Nanobody variants against a Devosia PTS EIIA type-2 domain-containing protein

Target sequence: MNIAELLRPENVLVDLDASSKPQLLQQLAERAARATGLDQAAVFNGLSHRETLGSTGIGQGIAIPHSAPAGLATPFALLARTTRPVEFDAVDDRPVDLVFLLLSPADRTSHLKALSVVSRQLRSAGVTERLRRARTAAEMYAAMTGE

Starting nanobody (VHH) sequence: QVQLQESGGGLVQPGGSLRLSCAASGFTILLGQMYWVRQAPEKGLEWVSTILAILDITYYKDSVKGRFTVSRDNAKNTLYLQMNSLKPEDAAQYYCAKRFSLFDGKRRGPLDFDYRGQGTQVTVSS

Backbone model:
């Protein structure tokens, strides 16, 4: 599995403006719902529930919000860079400016594998530096996919 | 009810090893962050390590890097701290801790936990 199998170029956002963790999750849910046809409130509730169990902020300004909503046939991914760092209660207490949303069908094996692949890519210093310097969604996509 | 119970402490000589356990109930350690913290007599709490178990992402205080390793057994819902090359300054009451995510956007202090156990004592004799 590689990132290009999960992430489509149209699901890359360069300047997502969010002032708080709940607002960030709400905007992610809105865009995912628009792209997948899922109910926005259901997506938001799933993401919020997952966060209450422990933050998905994995450190170094990165979060990977994820959920397994009912009715999803194939994985959906969205990569965003926020305009300003957002407090996310991350493992290293740093605010988050890079977000990779992952929605998966109820297949736990592929869900965990996808999370591992995404986490490994986003923890690479060369990748995150390119993502932060990118001027366009196309540059962000290339940085994330290794193109 | 969330409960955390540490065990495995004891007396060791400098350079020795101990493995601490933290049995968790009321939540799954796989999801979210878990912490090891310690407290020496007449001192405040000190952060030791953090794990995000689902991704095996770990962080350590600089003074313990290379000597301490956090791990877990998801089937037993148990967190471990393997402590090697122990030094007198490592002597402390050790706690595992859990905090749940805040949704109001406020930053918590680095040692602001919702739950921690009773602790287990580590003594390093010279």
């Amino acid at each position: 599995m590689n990132i290009a199998e999960l992430l489509r170029p149209e699901n890359v956002l360069v300047d997502l403006d969010a002032s708080s963790k709940p607002q960030l999750l709400q905007q992610l849910a809105e865009r995912a719902a628009r792209a997948t046809g899922l109910d926005q409130a259901a997506v938001f509730n799933g993401l919020s529930h997952r966060e209450t169990l422990g933050s998905t902020g994995i450190g170094q300004g990165i979060a990977i919000p994820h959920s397994a909503p009912a009715g999803l046939a194939t994985p959906f991914a969205l990569l965003a860079r926020t305009t300003r760092p957002v407090e996310f209660d991350a493992v290293d207490d740093r605010p988050v400016d890079l977000v990779f949303l992952l929605l998966s069908p109820a297949d736990r094996t592929s869900h965990l594998k996808a999370l591992s692949v995404v986490s490994r890519q986003l923890r690479s210093a060369g990748v995150t530096e390119r993502l932060r310097r990118a001027r366009t969604a196309a540059e962000m996509y290339a940085a994330m996919t290794g193109e | 009810q969330v409960q955390l119970q540490e065990s495995g402490g004891g007396l060791v000589q400098p350079g020795g090893s101990l493995r601490l356990s933290c049995a968790a109930s009321g939540f799954t350690i796989l999801l979210g962050q878990m912490y090891w913290v310690r407290q020496a007599p007449e001192k405040g709490l000190e952060w030791v390590s953090t794990i995000l178990a689902i991704l095996d992402i770990t962080y350590y205080k600089d003074s313990v890097k290379g000597r301490f390793t956090v791990s877990r057994d998801n089937a037993k819902n148990t967190l471990y701290l393997q402590m090697n090359s122990l030094k007198p300054e490592d002597a402390a009451q050790y706690y595992c801790a859990k905090r749940f995510s805040l949704f109001d956007g406020k930053r918590r202090g680095p040692l602001d936990f919702d739950y921690r156990g009773q602790g287990t004592q580590v003594t390093v004799s010279s």

The site spans helices and loops of the target. In the starting design, CDR2 residues Leu52, Ile54, Leu55, Ile57 and Tyr59 cover a largely hydrophobic surface that includes target Ile58, Val91, Leu112 and Leu115. Binder Leu31 (CDR1) and Phe100 (CDR3) rest on target Leu53, whose backbone hydrogen-bonds to binder Lys98, while binder Arg99 pairs with target Asp89 and Asp93. Numbering is sequential along each chain, with no antibody scheme. All structures and effects on binding are computed, and none has been checked by experiment.

Mutant 1. Introduced into the starting binder, S101G is a predicted improvement for binding. Ser101 in CDR3 only grazes the target around Thr52, whereas Gly101 forms a backbone-to-backbone hydrogen bond with that residue. The backbone of binder Leu102 also gains hydrogen bonds to target Lys21 and Asp89. Removing the side chain probably lets the loop settle closer. This mutant becomes the current lead.

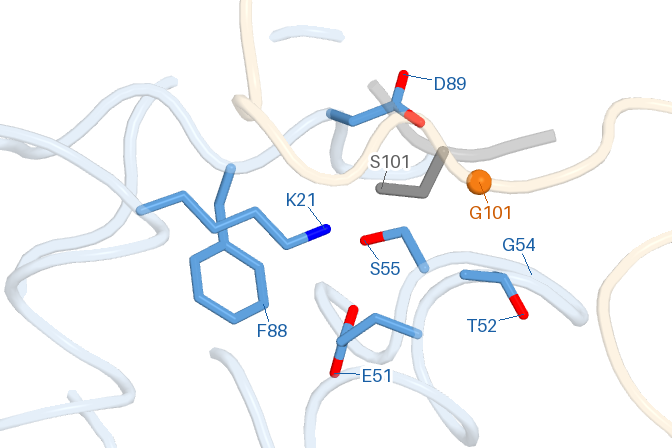
S101G with target Lys21, Glu51, Thr52 and Asp89, showing the old side chain in gray, the new residue in orange and target residues in blue. Only one of the repeated predictions is pictured each time, with dashes for its possible hydrogen bonds; the text goes by what most predictions agree on, which may be fewer bonds.

Mutant 2. Relative to the current lead, R107P is predicted to strongly disfavor complex formation. Arg107 in CDR3 makes a salt bridge with target Glu87, and with proline the binder cannot be placed reliably. Proline removes the charge and restricts the backbone, and either effect could be responsible. Arg107 stays.

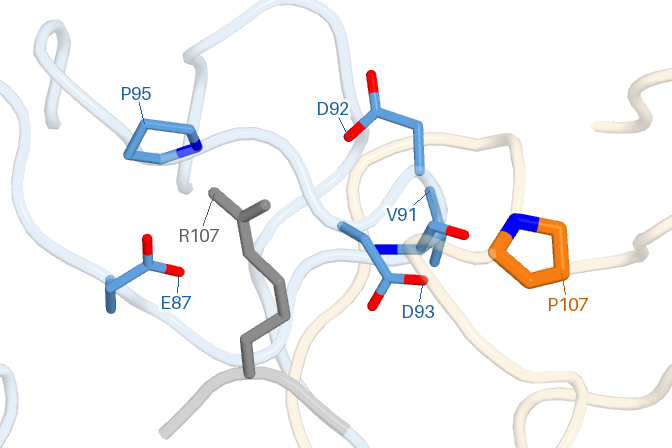
R107P overlaid on the earlier design's pose, with target Glu87, Asp93 and Pro95.

Mutant 3. With G105F and G109F in place, the target is expected to be engaged far worse than by the current lead. In CDR3, Gly105 hydrogen-bonds through its backbone to those of target Phe88 and Asp89, and Gly109 lies at the edge of contact with target Asp93. The mutant has no dependable modeled pose. Bulky rings may distort the loop, but neither mutation can be blamed alone. Both are dropped.

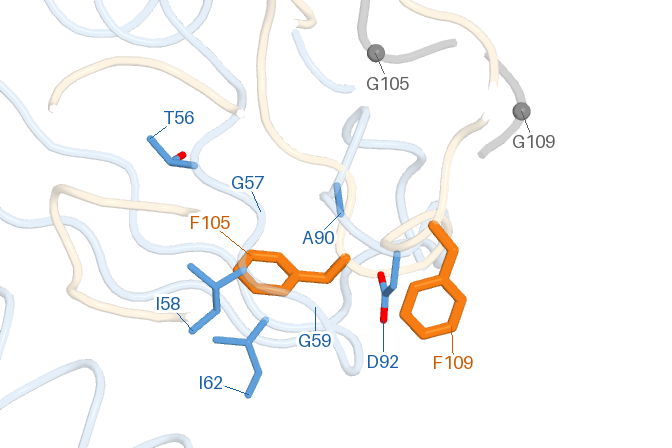
G105F and G109F overlaid on the earlier design's pose, with target Thr56, Ile58, Ile62, Ala90 and Asp92.

Mutant 4. Q33R is computed to be binding-neutral. Gln33 in CDR1 lies against target Gly54 and Val91, while arginine touches target Ser55 and Val91 and hydrogen-bonds to the Asp89 backbone. Losses elsewhere, including the salt bridge from binder Arg99 to target Asp93, may cancel that benefit. Gln33 is retained.

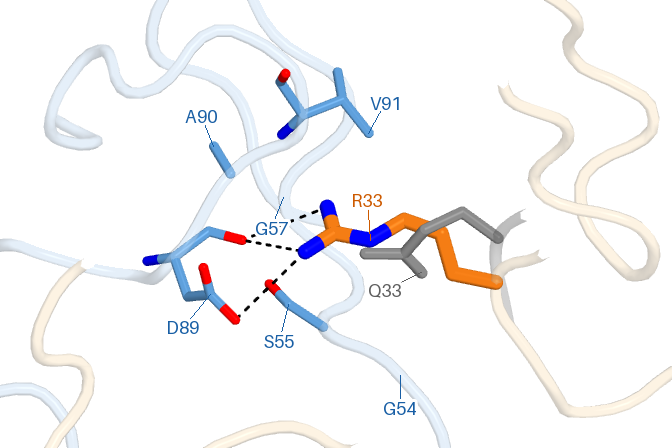
Q33R with target Gly54, Ser55, Asp89 and Val91.

Mutant 5. In this binder, R99N is a major predicted setback for binding. Arg99 in CDR3 forms salt bridges with target Asp89 and Asp93, and the mutant yields no trustworthy complex. Asparagine is short and uncharged, so it probably cannot complement this acidic loop. The current lead stands.

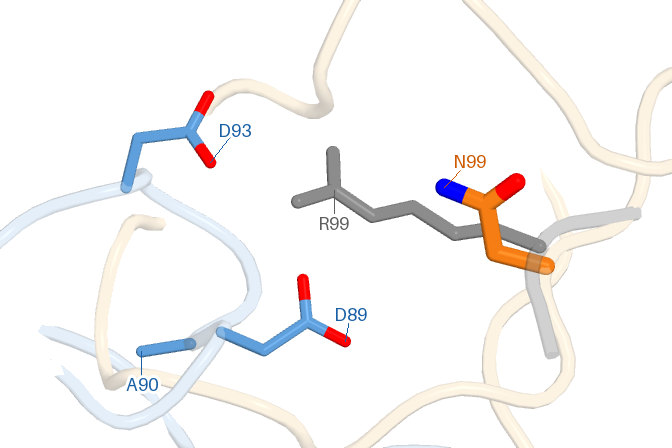
R99N overlaid on the earlier design's pose, with target Asp89, Ala90 and Asp93.

Mutant 6. Compared with the current lead, R108N seems to sharply disfavor complex formation in the models. Binder Arg108, in CDR3, only brushes target Asp89 and Asp93, yet the mutant's placement becomes uncertain. Direct contacts do not explain so large an effect, which might come from altered loop shape. The mutation is set aside.

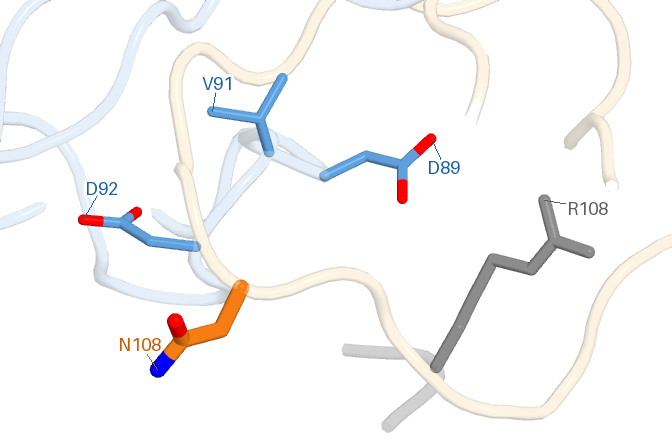
R108N overlaid on the earlier design's pose, with target Asp89, Val91 and Asp92.

Mutant 7. With L55F in place, the target is predicted to be engaged far better than by the current lead. Leu55 in CDR2 rests on target Leu115. Phenylalanine keeps that contact, reaches target Thr56, Ile58, Ile64, His66 and Ser119, and adds a backbone hydrogen bond to Ser119. Neighboring binder Ile54 also meets target His66. The larger ring appears to fill a mostly nonpolar hollow that leucine leaves partly empty. L55F is carried forward.

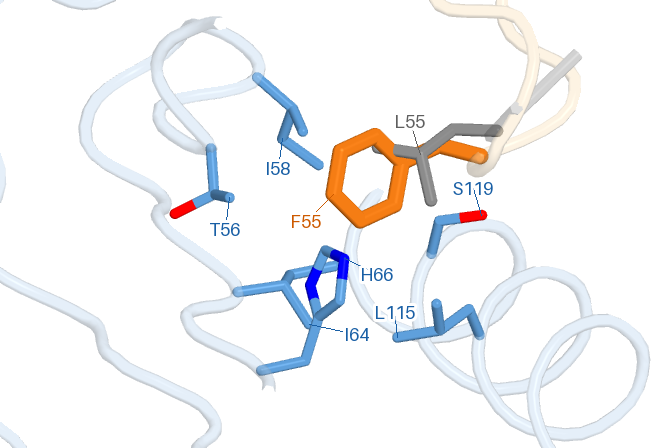
L55F with target Thr56, Ile58, Ile64, His66, Leu115 and Ser119.

Mutant 8. F103L is a computed gain for binding. Phe103 in CDR3 contacts target Pro22, Leu25, Phe44 and Ser48, whereas leucine sits against target Ser48 and Thr52. This narrower footprint does not itself explain the gain, though the smaller side chain may fit more easily beside the helix. F103L joins the current lead.

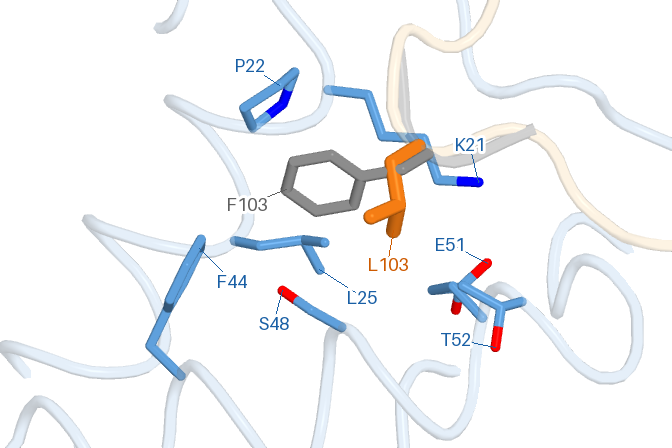
F103L with target Pro22, Leu25, Phe44, Ser48 and Thr52.

Mutant 9. Introduced into the current lead, Y59F is a neutral change for predicted binding. Tyr59 in CDR2 hydrogen-bonds to the backbone of target Ile58. Phenylalanine lacks the hydroxyl and leans on target Val91 instead, which suggests that the bond is dispensable or that packing offsets its loss. Tyr59 is kept.

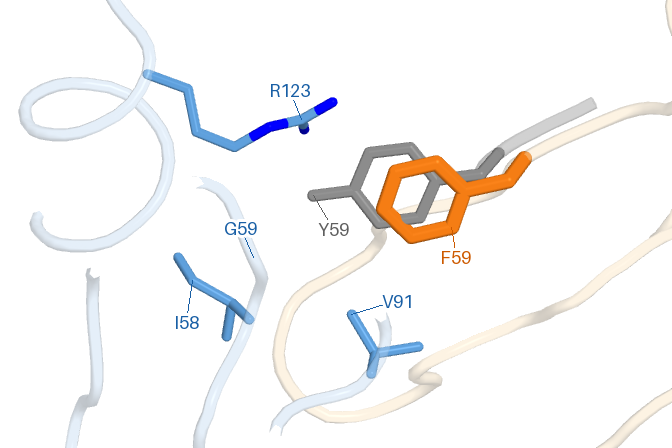
Y59F with target Ile58, Gly59, Val91 and Arg123.

Mutant 10. Relative to the current lead, Y59W seems to leave modeled complex formation unaffected. Tryptophan likewise trades the bond to target Ile58 for contact with Val91, and binder Gln33 loses its hydrogen bond to the target Ser55 backbone. The position apparently accepts aromatic rings of different sizes. The current lead is unchanged.

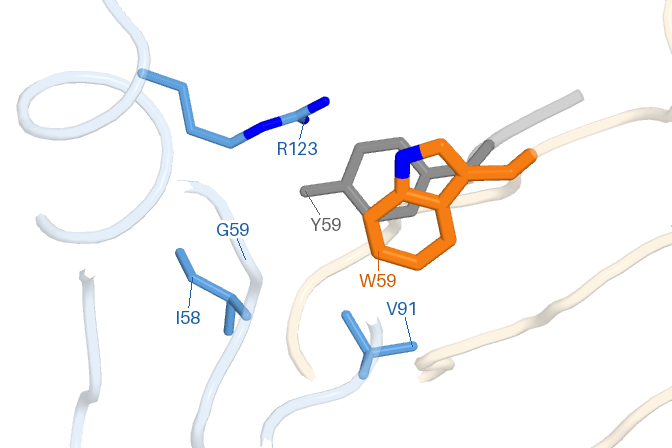
Y59W with target Ile58, Gly59, Val91 and Arg123.

Mutant 11. With G105K in place, the target is expected to be engaged about as well as by the current lead. The backbone bond from Gly105 to target Asp89 disappears, and lysine finds no lasting partner. Binder Asp104 now touches target Pro22, and binder Arg107 switches its salt bridge from target Glu87 to Asp89. CDR3 seems able to compensate by rearranging. The mutation is not adopted.

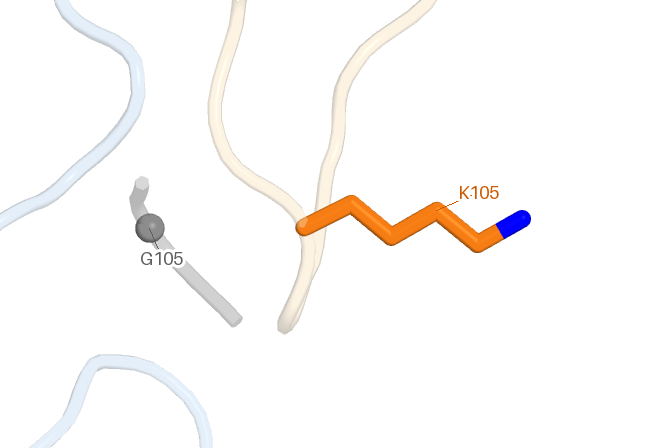
G105K, with the old binder overlaid on the new pose and no target residue near enough to draw.

Mutant 12. Q33E is a large predicted loss for binding. Glutamate preserves the hydrogen bond from Gln33 to the target Ser55 backbone and adds contact with Val91. However, binder Gly105 loses its bond to target Asp89, and binder Arg107 its packing against target Glu87. Since glutamine and arginine are both tolerated, a likely cause is negative charge beside the target's acidic loop. Gln33 stays.

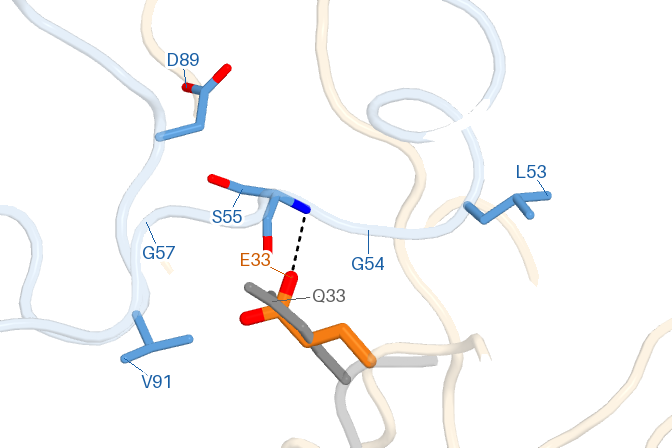
Q33E with target Gly54, Ser55, Asp89 and Val91.

Mutant 13. Introduced together, T58N and R108H are predicted to be neutral for binding. Binder Thr58 (CDR2) skims target Arg123, binder Arg108 skims target Asp89 and Asp93, and neither replacement holds a steady contact. Binder Arg107 again moves from target Glu87 to Asp89. Arginine is thus not essential at binder position 108 in this context, although the contacts do not show why histidine fares better than asparagine. Neither mutation is kept.

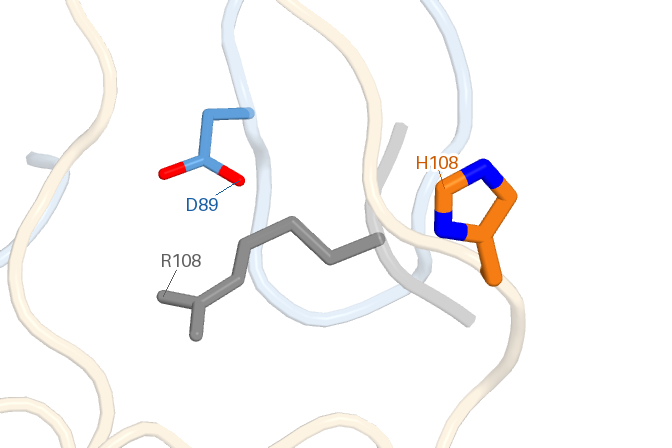
R108H with target Asp89.

Mutant 14. Relative to the current lead, L31Y with L102N is predicted to favor complex formation. Tyr31 in CDR1 lies against target Arg50 and Leu53, as leucine does. Asn102 in CDR3 retains the backbone bonds to target Lys21 and Asp89 and the packing on Asp89, and adds a side-chain hydrogen bond to that aspartate. This bond is a plausible contributor, but the effects of the mutations are not separated. Both enter the current lead.

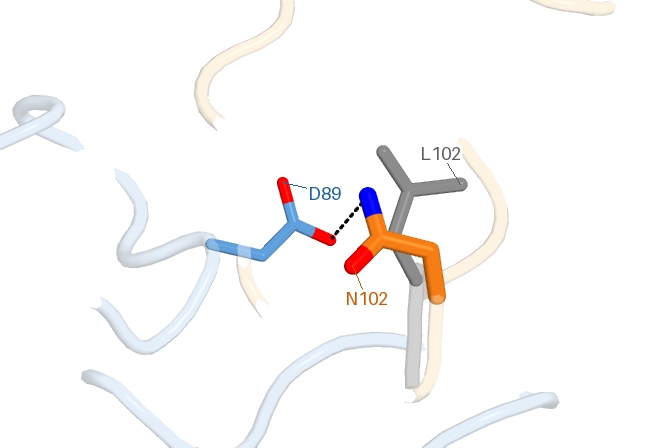
L102N with target Asp89.

Mutant 15. With N102S in place, modeled engagement of the target is about as good as with the current lead. Serine keeps the hydrogen bonds to target Lys21 and Asp89 but gives up packing on Asp89, and binder Arg99 loses its salt bridge to that residue. A small polar side chain appears sufficient. Asn102 is retained.

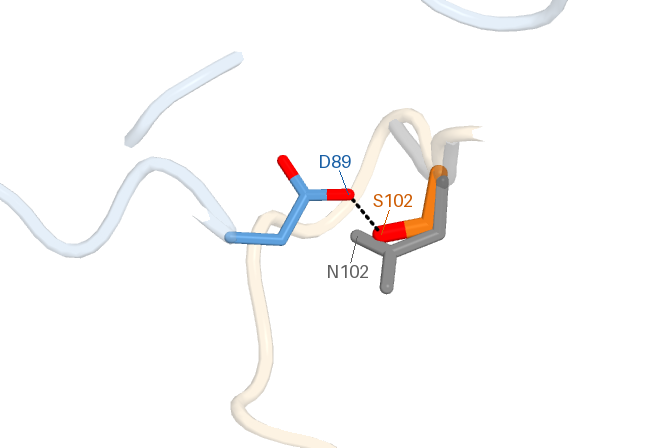
N102S with target Asp89.

Mutant 16. Y31E is expected to be binding-neutral. Glutamate maintains the packing against target Arg50 and Leu53 and adds a salt bridge to Arg50. This may be offset as binder Arg99 loses its bridge to target Asp93 and binder Asn102 its backbone bond to target Asp89. Tyr31 stays.

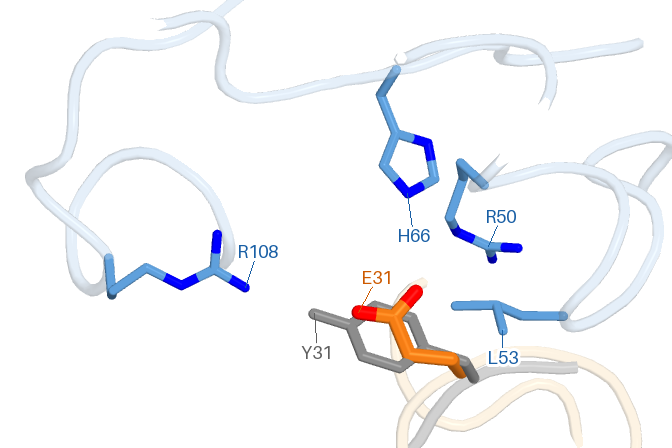
Y31E with target Arg50, Leu53, His66 and Arg108.

The best design overall is mutant 14, which carries L31Y, L55F, S101G, L102N and F103L. Its predicted binding ranks far above that of the start, and its interface is modeled with confidence.

Final sequence: QVQLQESGGGLVQPGGSLRLSCAASGFTILYGQMYWVRQAPEKGLEWVSTILAIFDITYYKDSVKGRFTVSRDNAKNTLYLQMNSLKPEDAAQYYCAKRFGNLDGKRRGPLDFDYRGQGTQVTVSS

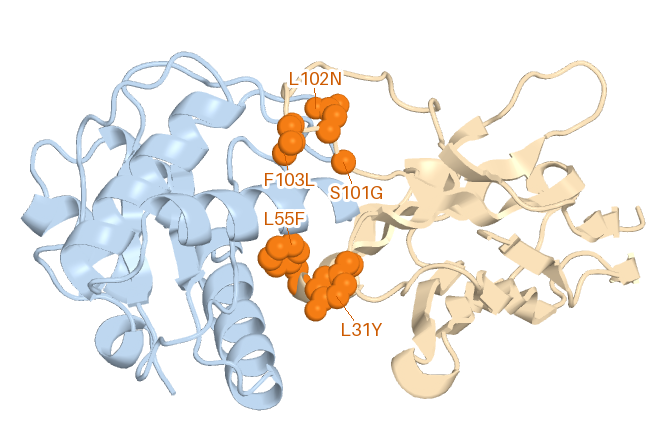
The whole final complex, with the target in pale blue, the binder in pale orange and side chains that differ from the start as orange spheres.

Against this target, the predictions favor a hydrophobic CDR2, above all Phe55 reaching target Ile58, Ile64, His66 and Leu115, flanked by binder Leu52, Ile54 and Ile57. In CDR3 they favor glycine at 101 for a close backbone approach to target Thr52, leucine over phenylalanine at 103, and arginines at 99 and 107 facing target Glu87, Asp89 and Asp93. Asparagine or serine at binder position 102 suits target Asp89, and tyrosine or glutamate at binder position 31 suits target Arg50 and Leu53, though the benefit of changing these positions is seen only jointly. Binder position 59 accepts tyrosine, phenylalanine or tryptophan. The predictions argue against a binder with glutamate at 33, asparagine at 99 or 108, proline at 107, or phenylalanines at both 105 and 109.